Redesigning a nanobody against a Deinococcus immunity 22 family protein

The target is an immunity 22 family protein from Deinococcus: MSLNQPDIVTLWVLRTDAPETVAALFTTPYTEDGDATPSAFMEAYRLPGYDEDFAELHLGGTAEALIQAAASTWRTLDEQALSRLPTGAWNGLYLLSGQAGDEWTAPERRPPMPHGEVQIGEVVFRLVDSCHVLVRP

The starting nanobody, numbered sequentially along its chain: QLQLVESGGGLVQPGGSLRLSCEASGSSFRIYLMAWYRQAPGKQRELVAWISSGGYPDYADSVKGRFTISRDNAKNTVYLQMNSLRPEDTAIYYCAAFSVRPGSTENHWGKGTPVTVSS

Here is the predicted structure of the unmutated complex.
């Protein structure tokens, strides 16, 4: 049995009445020359390309319940995220694991990531924070 | 491939109740977000209710308190209990399943079941 591994999870909450539109916000379209272009989410949050295999999208119920469920994998996520959860009728969660999360959310980053509500299509997102968690093997 | 078949629609008087069922066949029902949509004649299809793979429901404002969505992963079935029905609930009701993998465009739709609320 492997020891738990430290990781960083960058967490967004989202709100939508159009759940069928959400997953597509993360597609990375290709040009005729075969180059990937940023997803709508990457453009809105000024993120470089990242590996989508390290991203999770959860929809339905409340953000509180979704965070509690995610904490079974991401130990201590609930302790960190619930105290920082902004008010709102949030019904979804986007998590991106990776060490770059601290750099992306750093207050000295230029340009800074948006910290308020951001509308992308039919979905409103809000960055919660980067969280330092332990991953069970 | 996920296939969705709705049932339980029909004619009912105002104030009455109906229970719609949507049975899925194929792989991996439990990983999808499940939803009910409806389309009235001459109108755009609208979301009625949805339920996460973990069983957490949500509703359009127009049906809150009257409709209940639920799922039974053992039977690969999602339900819509419709109470206190009104003539404006008249529509074809569609079951849908959506992938929640980031970047996916995978969506599955049933063929619909008609519901008429009339005297």

Every structure and outcome here is a computed prediction, untested by experiment.

Q: The binder's Asp58, in CDR2, hydrogen bonds to target Asn91, while Ser104, in CDR3, grazes target Ala23 and Ala24. Would you expect Asp58Arg with Ser104Tyr to help this binder engage the target?

A: No, the pair should greatly hinder engagement. No reliable binding pose emerges. Both side chains grow considerably and could crowd the interface, but this round cannot separate their effects.

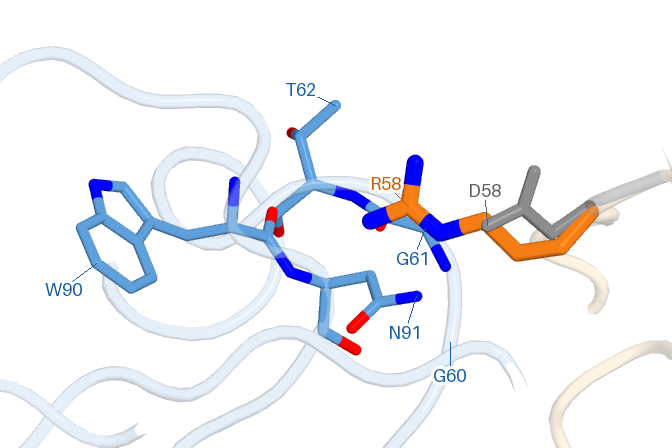
Asp58Arg overlaid on the parent pose near target Gly60, Gly61 and Asn91, with the old side chain gray, the new one orange and target residues blue. The close-ups each come from a single predicted structure, whose polar contacts are dashed; the text counts only contacts that most of the models share.

Q: Tyr56, in the binder's CDR2, rests against target Gly61 and Ala65. Verdict on Tyr56Gly?

A: Neutral, by prediction, so the parent sequence stays. Gly56 makes a backbone hydrogen bond with target Gly61, binder Ser52 bonds to the backbone of target Leu59, and binder Arg101 forms a salt bridge with target Asp53. These gains may just offset the lost ring.

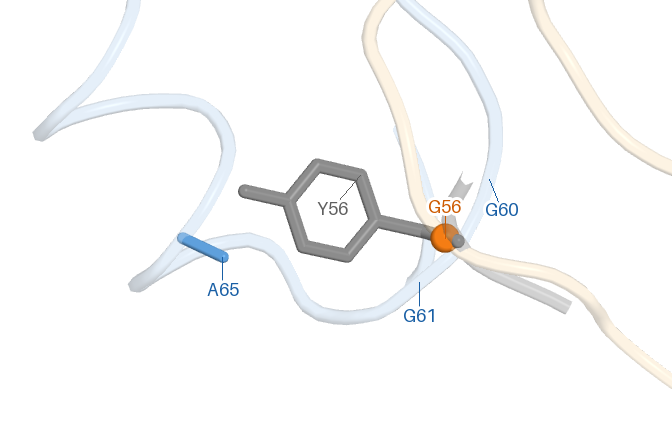
Tyr56Gly beside target Gly60, Gly61 and Ala65.

Q: Take the same tyrosine, still against target Gly61 and Ala65. Tyr56Ser: good idea or bad idea for binding?

A: Bad idea; predicted binding drops, and the pose becomes uncertain. Serine probably gives up the ring's packing without gaining glycine's backbone freedom.

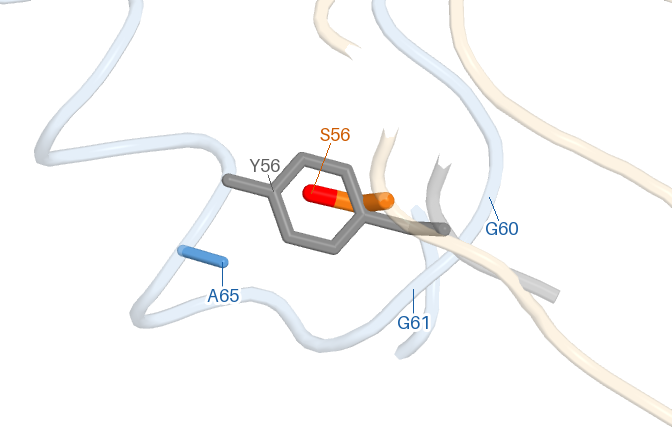
Tyr56Ser beside target Gly60, Gly61 and Ala65.

Q: Val100, in the binder's CDR3, only brushes Leu57 and Leu59 on a target strand. Is Val100Ala a help, a hindrance, or neither?

A: A large predicted hindrance, with no dependable pose. Such light contacts hardly explain it, though valine's branched side chain may help shape the loop.

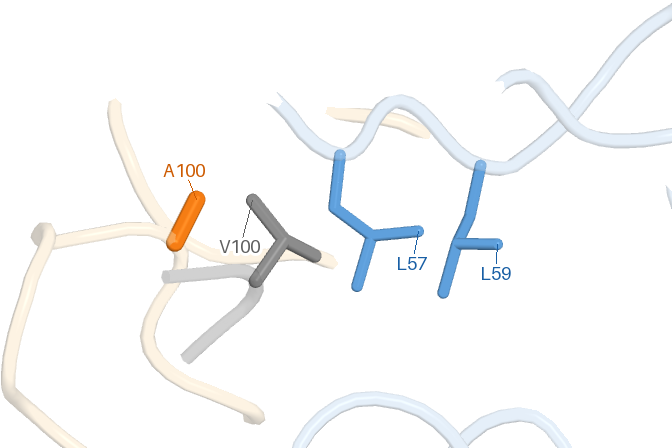
Val100Ala overlaid on the parent pose, near target Leu57 and Leu59.

Q: Back to the binder's ring beside target Gly61 and Ala65. Does Tyr56Arg make the binder less effective?

A: Yes, it is predicted to be far less effective, and it cannot be placed with confidence. A flexible, charged side chain probably suits this uncharged patch poorly.

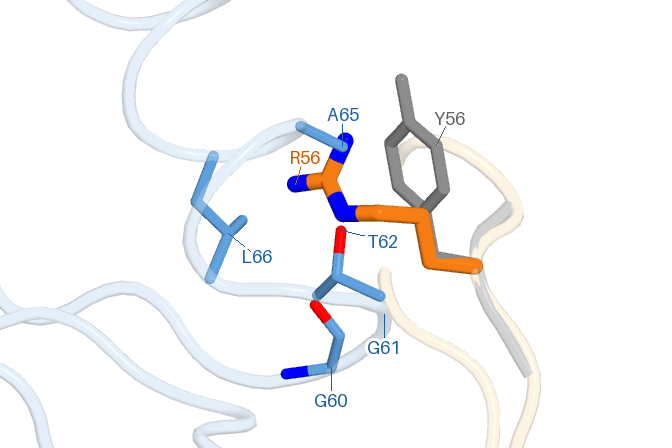
Tyr56Arg overlaid on the parent pose, near target Gly61, Ala65 and Leu66.

Q: The binder's Ile31, in CDR1, has no consistent target contact, and Asp58 hydrogen bonds to target Asn91. Does Ile31Leu with Asp58Asn give better affinity than the parent sequence has?

A: Yes, better predicted affinity, and both replacements join the parent sequence. Leu31 also lacks a consistent contact, and Asn58 only skims target Gly61 and Asn91, so the contacts do not explain the gain. Removing a charge may make position 58 easier to bury, or leucine may settle CDR1; neither is tested alone.

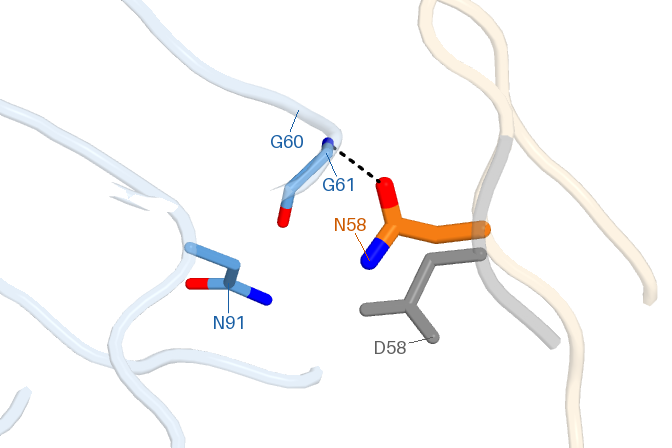
Asp58Asn beside target Gly60, Gly61 and Asn91.

Q: Pro102, in the binder's CDR3, nestles among target Phe26, Ala55, Leu57 and Tyr94. Would you expect Pro102Asn to help engagement?

A: No, it should hinder engagement severely, and no convincing pose remains. Asparagine brings a polar amide to a largely hydrophobic pocket and frees a backbone that proline restrains. Both are likely costs.

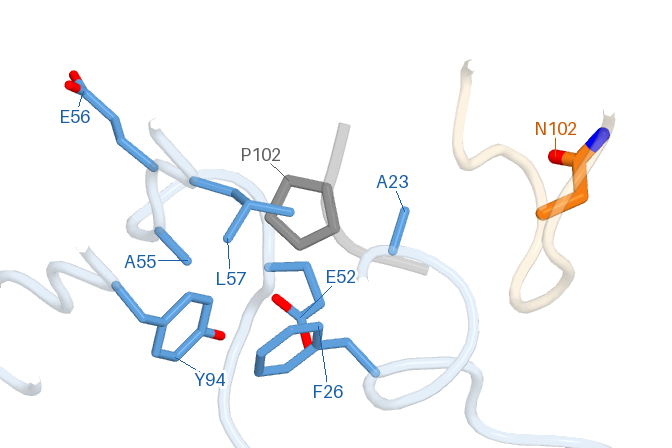
Pro102Asn overlaid on the parent pose, among target Phe26, Ala55, Leu57 and Tyr94.

Q: In the current parent sequence, Tyr56 lies against target Gly60 and Leu66, and Val100 grazes target Ala23, Leu57 and Leu59. Verdict on Tyr56Gly with Val100Glu?

A: Neutral, as computed, and neither is kept from this round. Gly56 bonds backbone to backbone with target Gly61, and Glu100 leans on target Leu59. Binder Ser52 gains its bond to that leucine's backbone and Asn58 settles against target Gly60, while Pro102 loses its packing with target Ala55. Gains and costs may cancel.

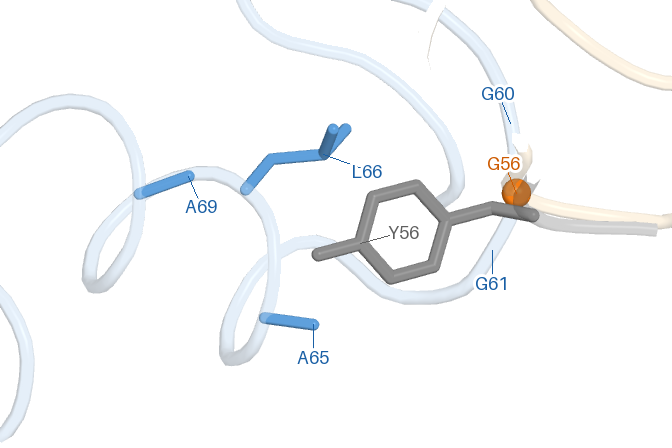
Tyr56Gly beside target Gly60, Gly61 and Leu66.

Q: The backbone of binder Ser104 now hydrogen bonds to that of target Ala24. Ser104Ala: good idea or bad idea?

A: Bad idea; predicted binding falls steeply, leaving no trustworthy pose. Alanine could make the same backbone bond, so that contact is no explanation. Perhaps the serine hydroxyl supports the CDR3 turn.

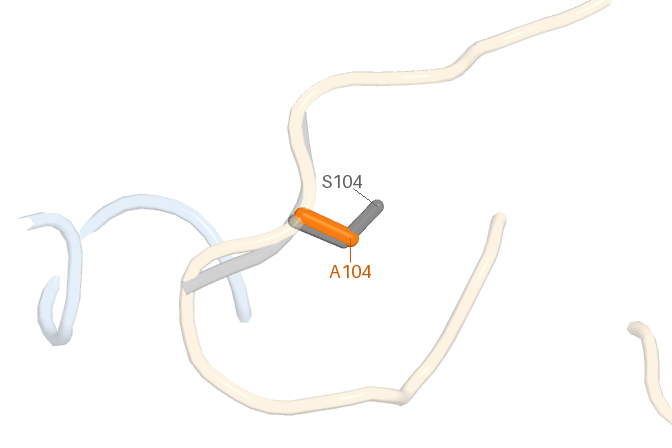
Ser104Ala, with no target residue close enough to draw.

Q: Binder Pro102 still sits among target Phe26, Ala55, Leu57 and Tyr94. Is Pro102Lys a help, a hindrance, or neither?

A: A major predicted hindrance, with the pose unresolved. Lysine fares like asparagine, which suggests that this pocket prefers a compact, rigid, nonpolar occupant.

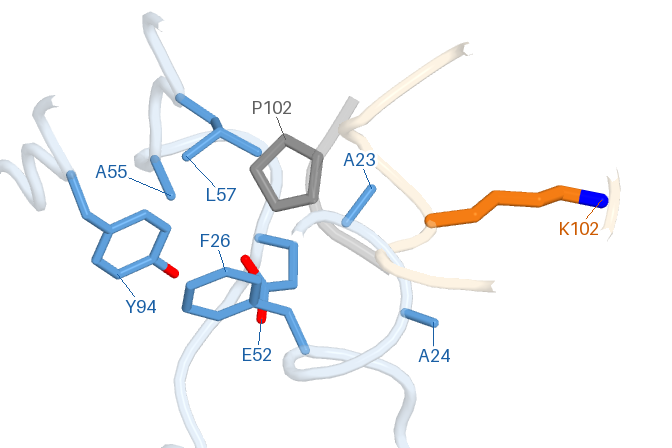
Pro102Lys overlaid on the parent pose, among target Phe26, Ala55, Leu57 and Tyr94.

Q: Binder Tyr56 remains against target Gly60 and Leu66. Does Tyr56Gly alone make this parent sequence less effective at binding?

A: No, it is predicted to be more effective, and Gly56 is carried forward. The backbone bond to target Gly61 appears again, as does the bond from binder Ser52 to target Leu59, though binder Gly103 loses a hydrogen bond to target Thr27. Glycine probably lets CDR2 approach the target backbone more closely.

The same replacement is neutral in the starting design, so its value seems to depend on Leu31, Asn58 or both. It is also neutral when paired with Val100Glu, implying that the glutamate cancels the benefit.

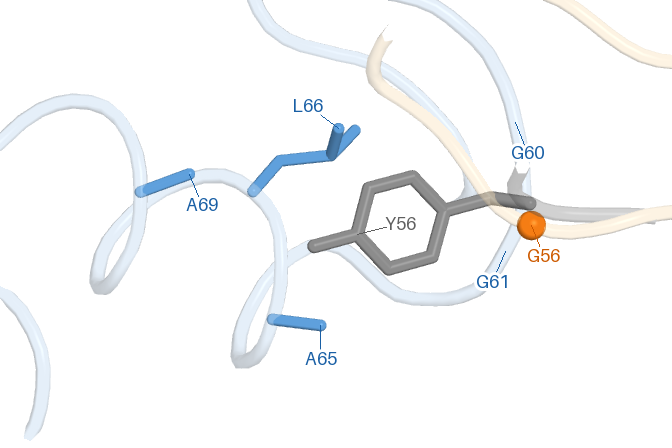
Tyr56Gly near target Gly60, Gly61, Ala65 and Leu66.

Q: Binder Val100 lightly touches target Ala23, Leu57 and Leu59, and Gly103 shares a backbone hydrogen bond with that alanine. Does Val100Ala with Gly103Glu give better affinity than the parent sequence has?

A: No, much poorer predicted affinity, without a reliable pose. Val100Ala is damaging alone in the starting design and may be enough here, so the part played by Glu103 is unclear.

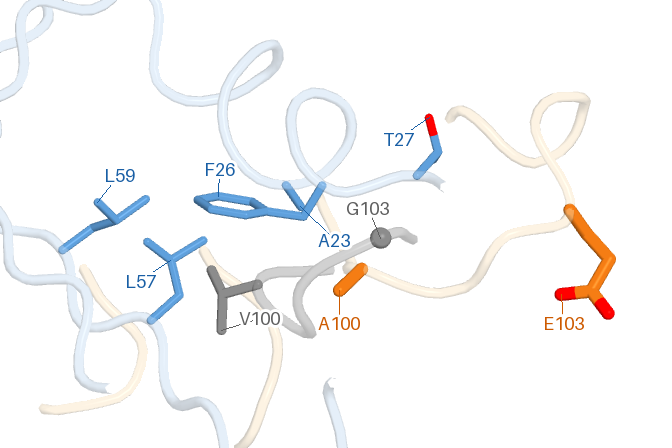
Val100Ala and Gly103Glu overlaid on the parent pose, near target Ala23, Thr27, Leu57 and Leu59.

Q: Ser28, in the binder's CDR1, makes no lasting target contact, while Val100 brushes target Ala23, Leu57 and Leu59. Would you expect Ser28Gly with Val100Glu to help engagement?

A: No, they should hinder it greatly. Gly28 makes no lasting contact either, Glu100 merely grazes the target leucines, and binder Gly56 loses its bond to target Gly61. A charge beside hydrophobic side chains is a plausible cause, consistent with the earlier glutamate round, but a looser CDR1 could contribute.

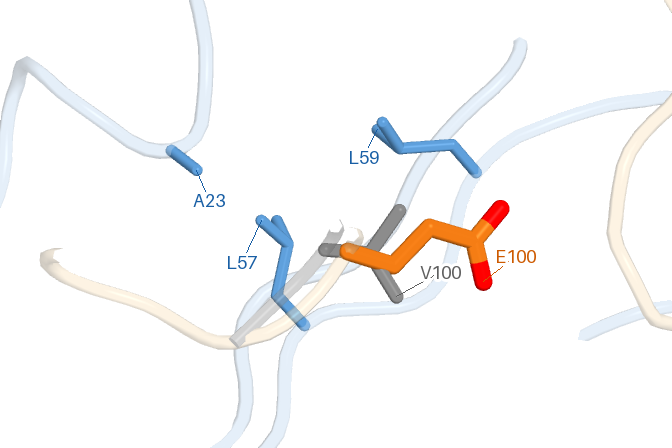
Val100Glu beside target Ala23, Leu57 and Leu59.

Q: Consider that valine again, in light contact with target Ala23, Leu57 and Leu59. Verdict on Val100Trp?

A: Strongly detrimental in the prediction, with no settled pose. Tryptophan is probably too bulky. Since alanine also fares badly, size and shape seem to matter alongside hydrophobicity.

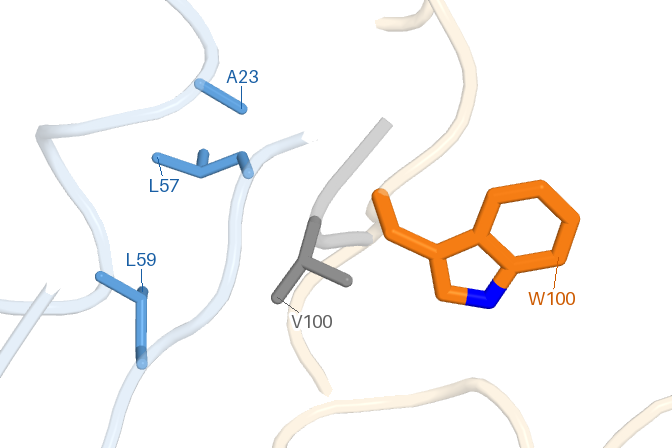
Val100Trp overlaid on the parent pose, near target Ala23, Leu57 and Leu59.

Q: Binder Gly103 bonds through its backbone to Ala23 on a target helix. Gly103Ile: good idea or bad idea?

A: Bad idea; predicted binding drops sharply, and the placement is uncertain. A branched side chain may collide with the helix or resist a turn that glycine adopts easily.

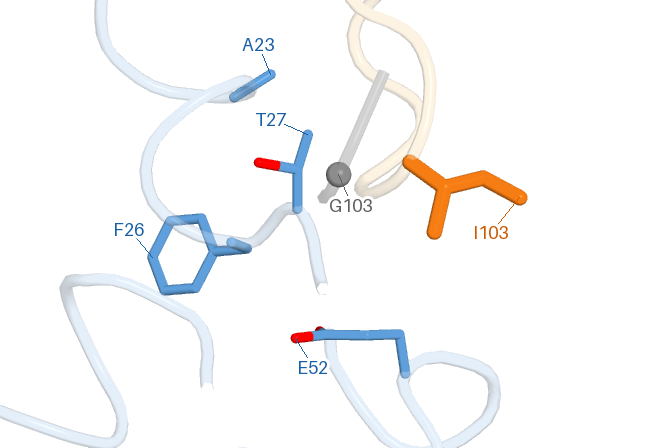
Gly103Ile overlaid on the parent pose, near target Ala23, Phe26 and Thr27.

Q: Binder Gly56 holds its backbone bond with target Gly61, and Thr105, in CDR3, skims target Ala24 and Thr27. Does Gly56Tyr with Thr105Asn give better affinity than the parent sequence has?

A: No, far poorer predicted affinity. Tyr56 lies against target Ala65 and Leu66, and Asn105 grazes target Ala24. Binder Asn58 gains packing with target Gly60, as does Val100 with target Leu57 and Leu59, but the hydrogen bonds from binder positions 52 and 56 disappear. The ring may hold CDR2 away from the target backbone, although Asn105 could share the blame.

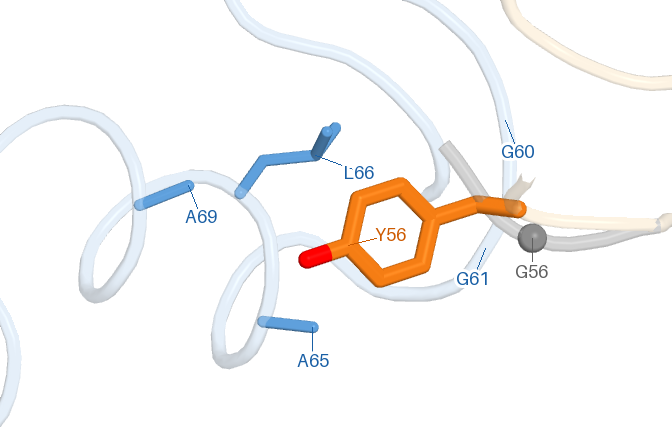
Gly56Tyr beside target Gly61, Ala65 and Leu66.

The best design carries Ile31Leu, Tyr56Gly and Asp58Asn. It is predicted to bind far better than the start, with moderate confidence in the modelled interface. Its sequence is: QLQLVESGGGLVQPGGSLRLSCEASGSSFRLYLMAWYRQAPGKQRELVAWISSGGGPNYADSVKGRFTISRDNAKNTVYLQMNSLRPEDTAIYYCAAFSVRPGSTENHWGKGTPVTVSS

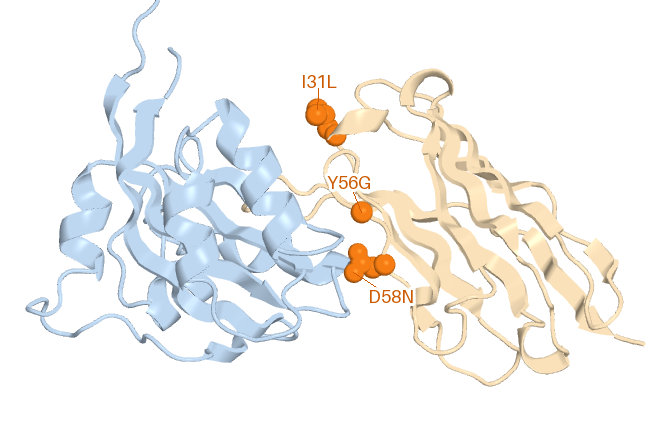
The final complex, with the target pale blue, the binder pale orange, and Ile31Leu, Tyr56Gly and Asp58Asn as orange spheres.

So what does this target want? In CDR2, the predictions favor close contact with the target backbone: glycine at 56 and a neutral amide at 58 hydrogen bond to target Gly61, and Ser52 bonds to target Leu59. In CDR3, they favor valine at 100, proline at 102 against target Phe26, Ala55, Glu56, Leu57 and Tyr94, glycine at 103 bonding to target Ala23, and serine at 104.

The remaining modelled contacts come from positions that are never varied. Binder Leu33, Leu47 and Trp50 cover target Pro19, with Leu33 and Trp50 also reaching target Leu59. Binder Tyr37 and Phe98 meet target Glu20, and Arg101 pairs with target Asp53.

The predictions argue against serine or arginine at binder position 56, shrinking, enlarging or charging 100, polar side chains at 102, and bulk at 103. They also favor caution with CDR3 residues whose side chains seem to do little at the interface, since these may hold the loop in shape.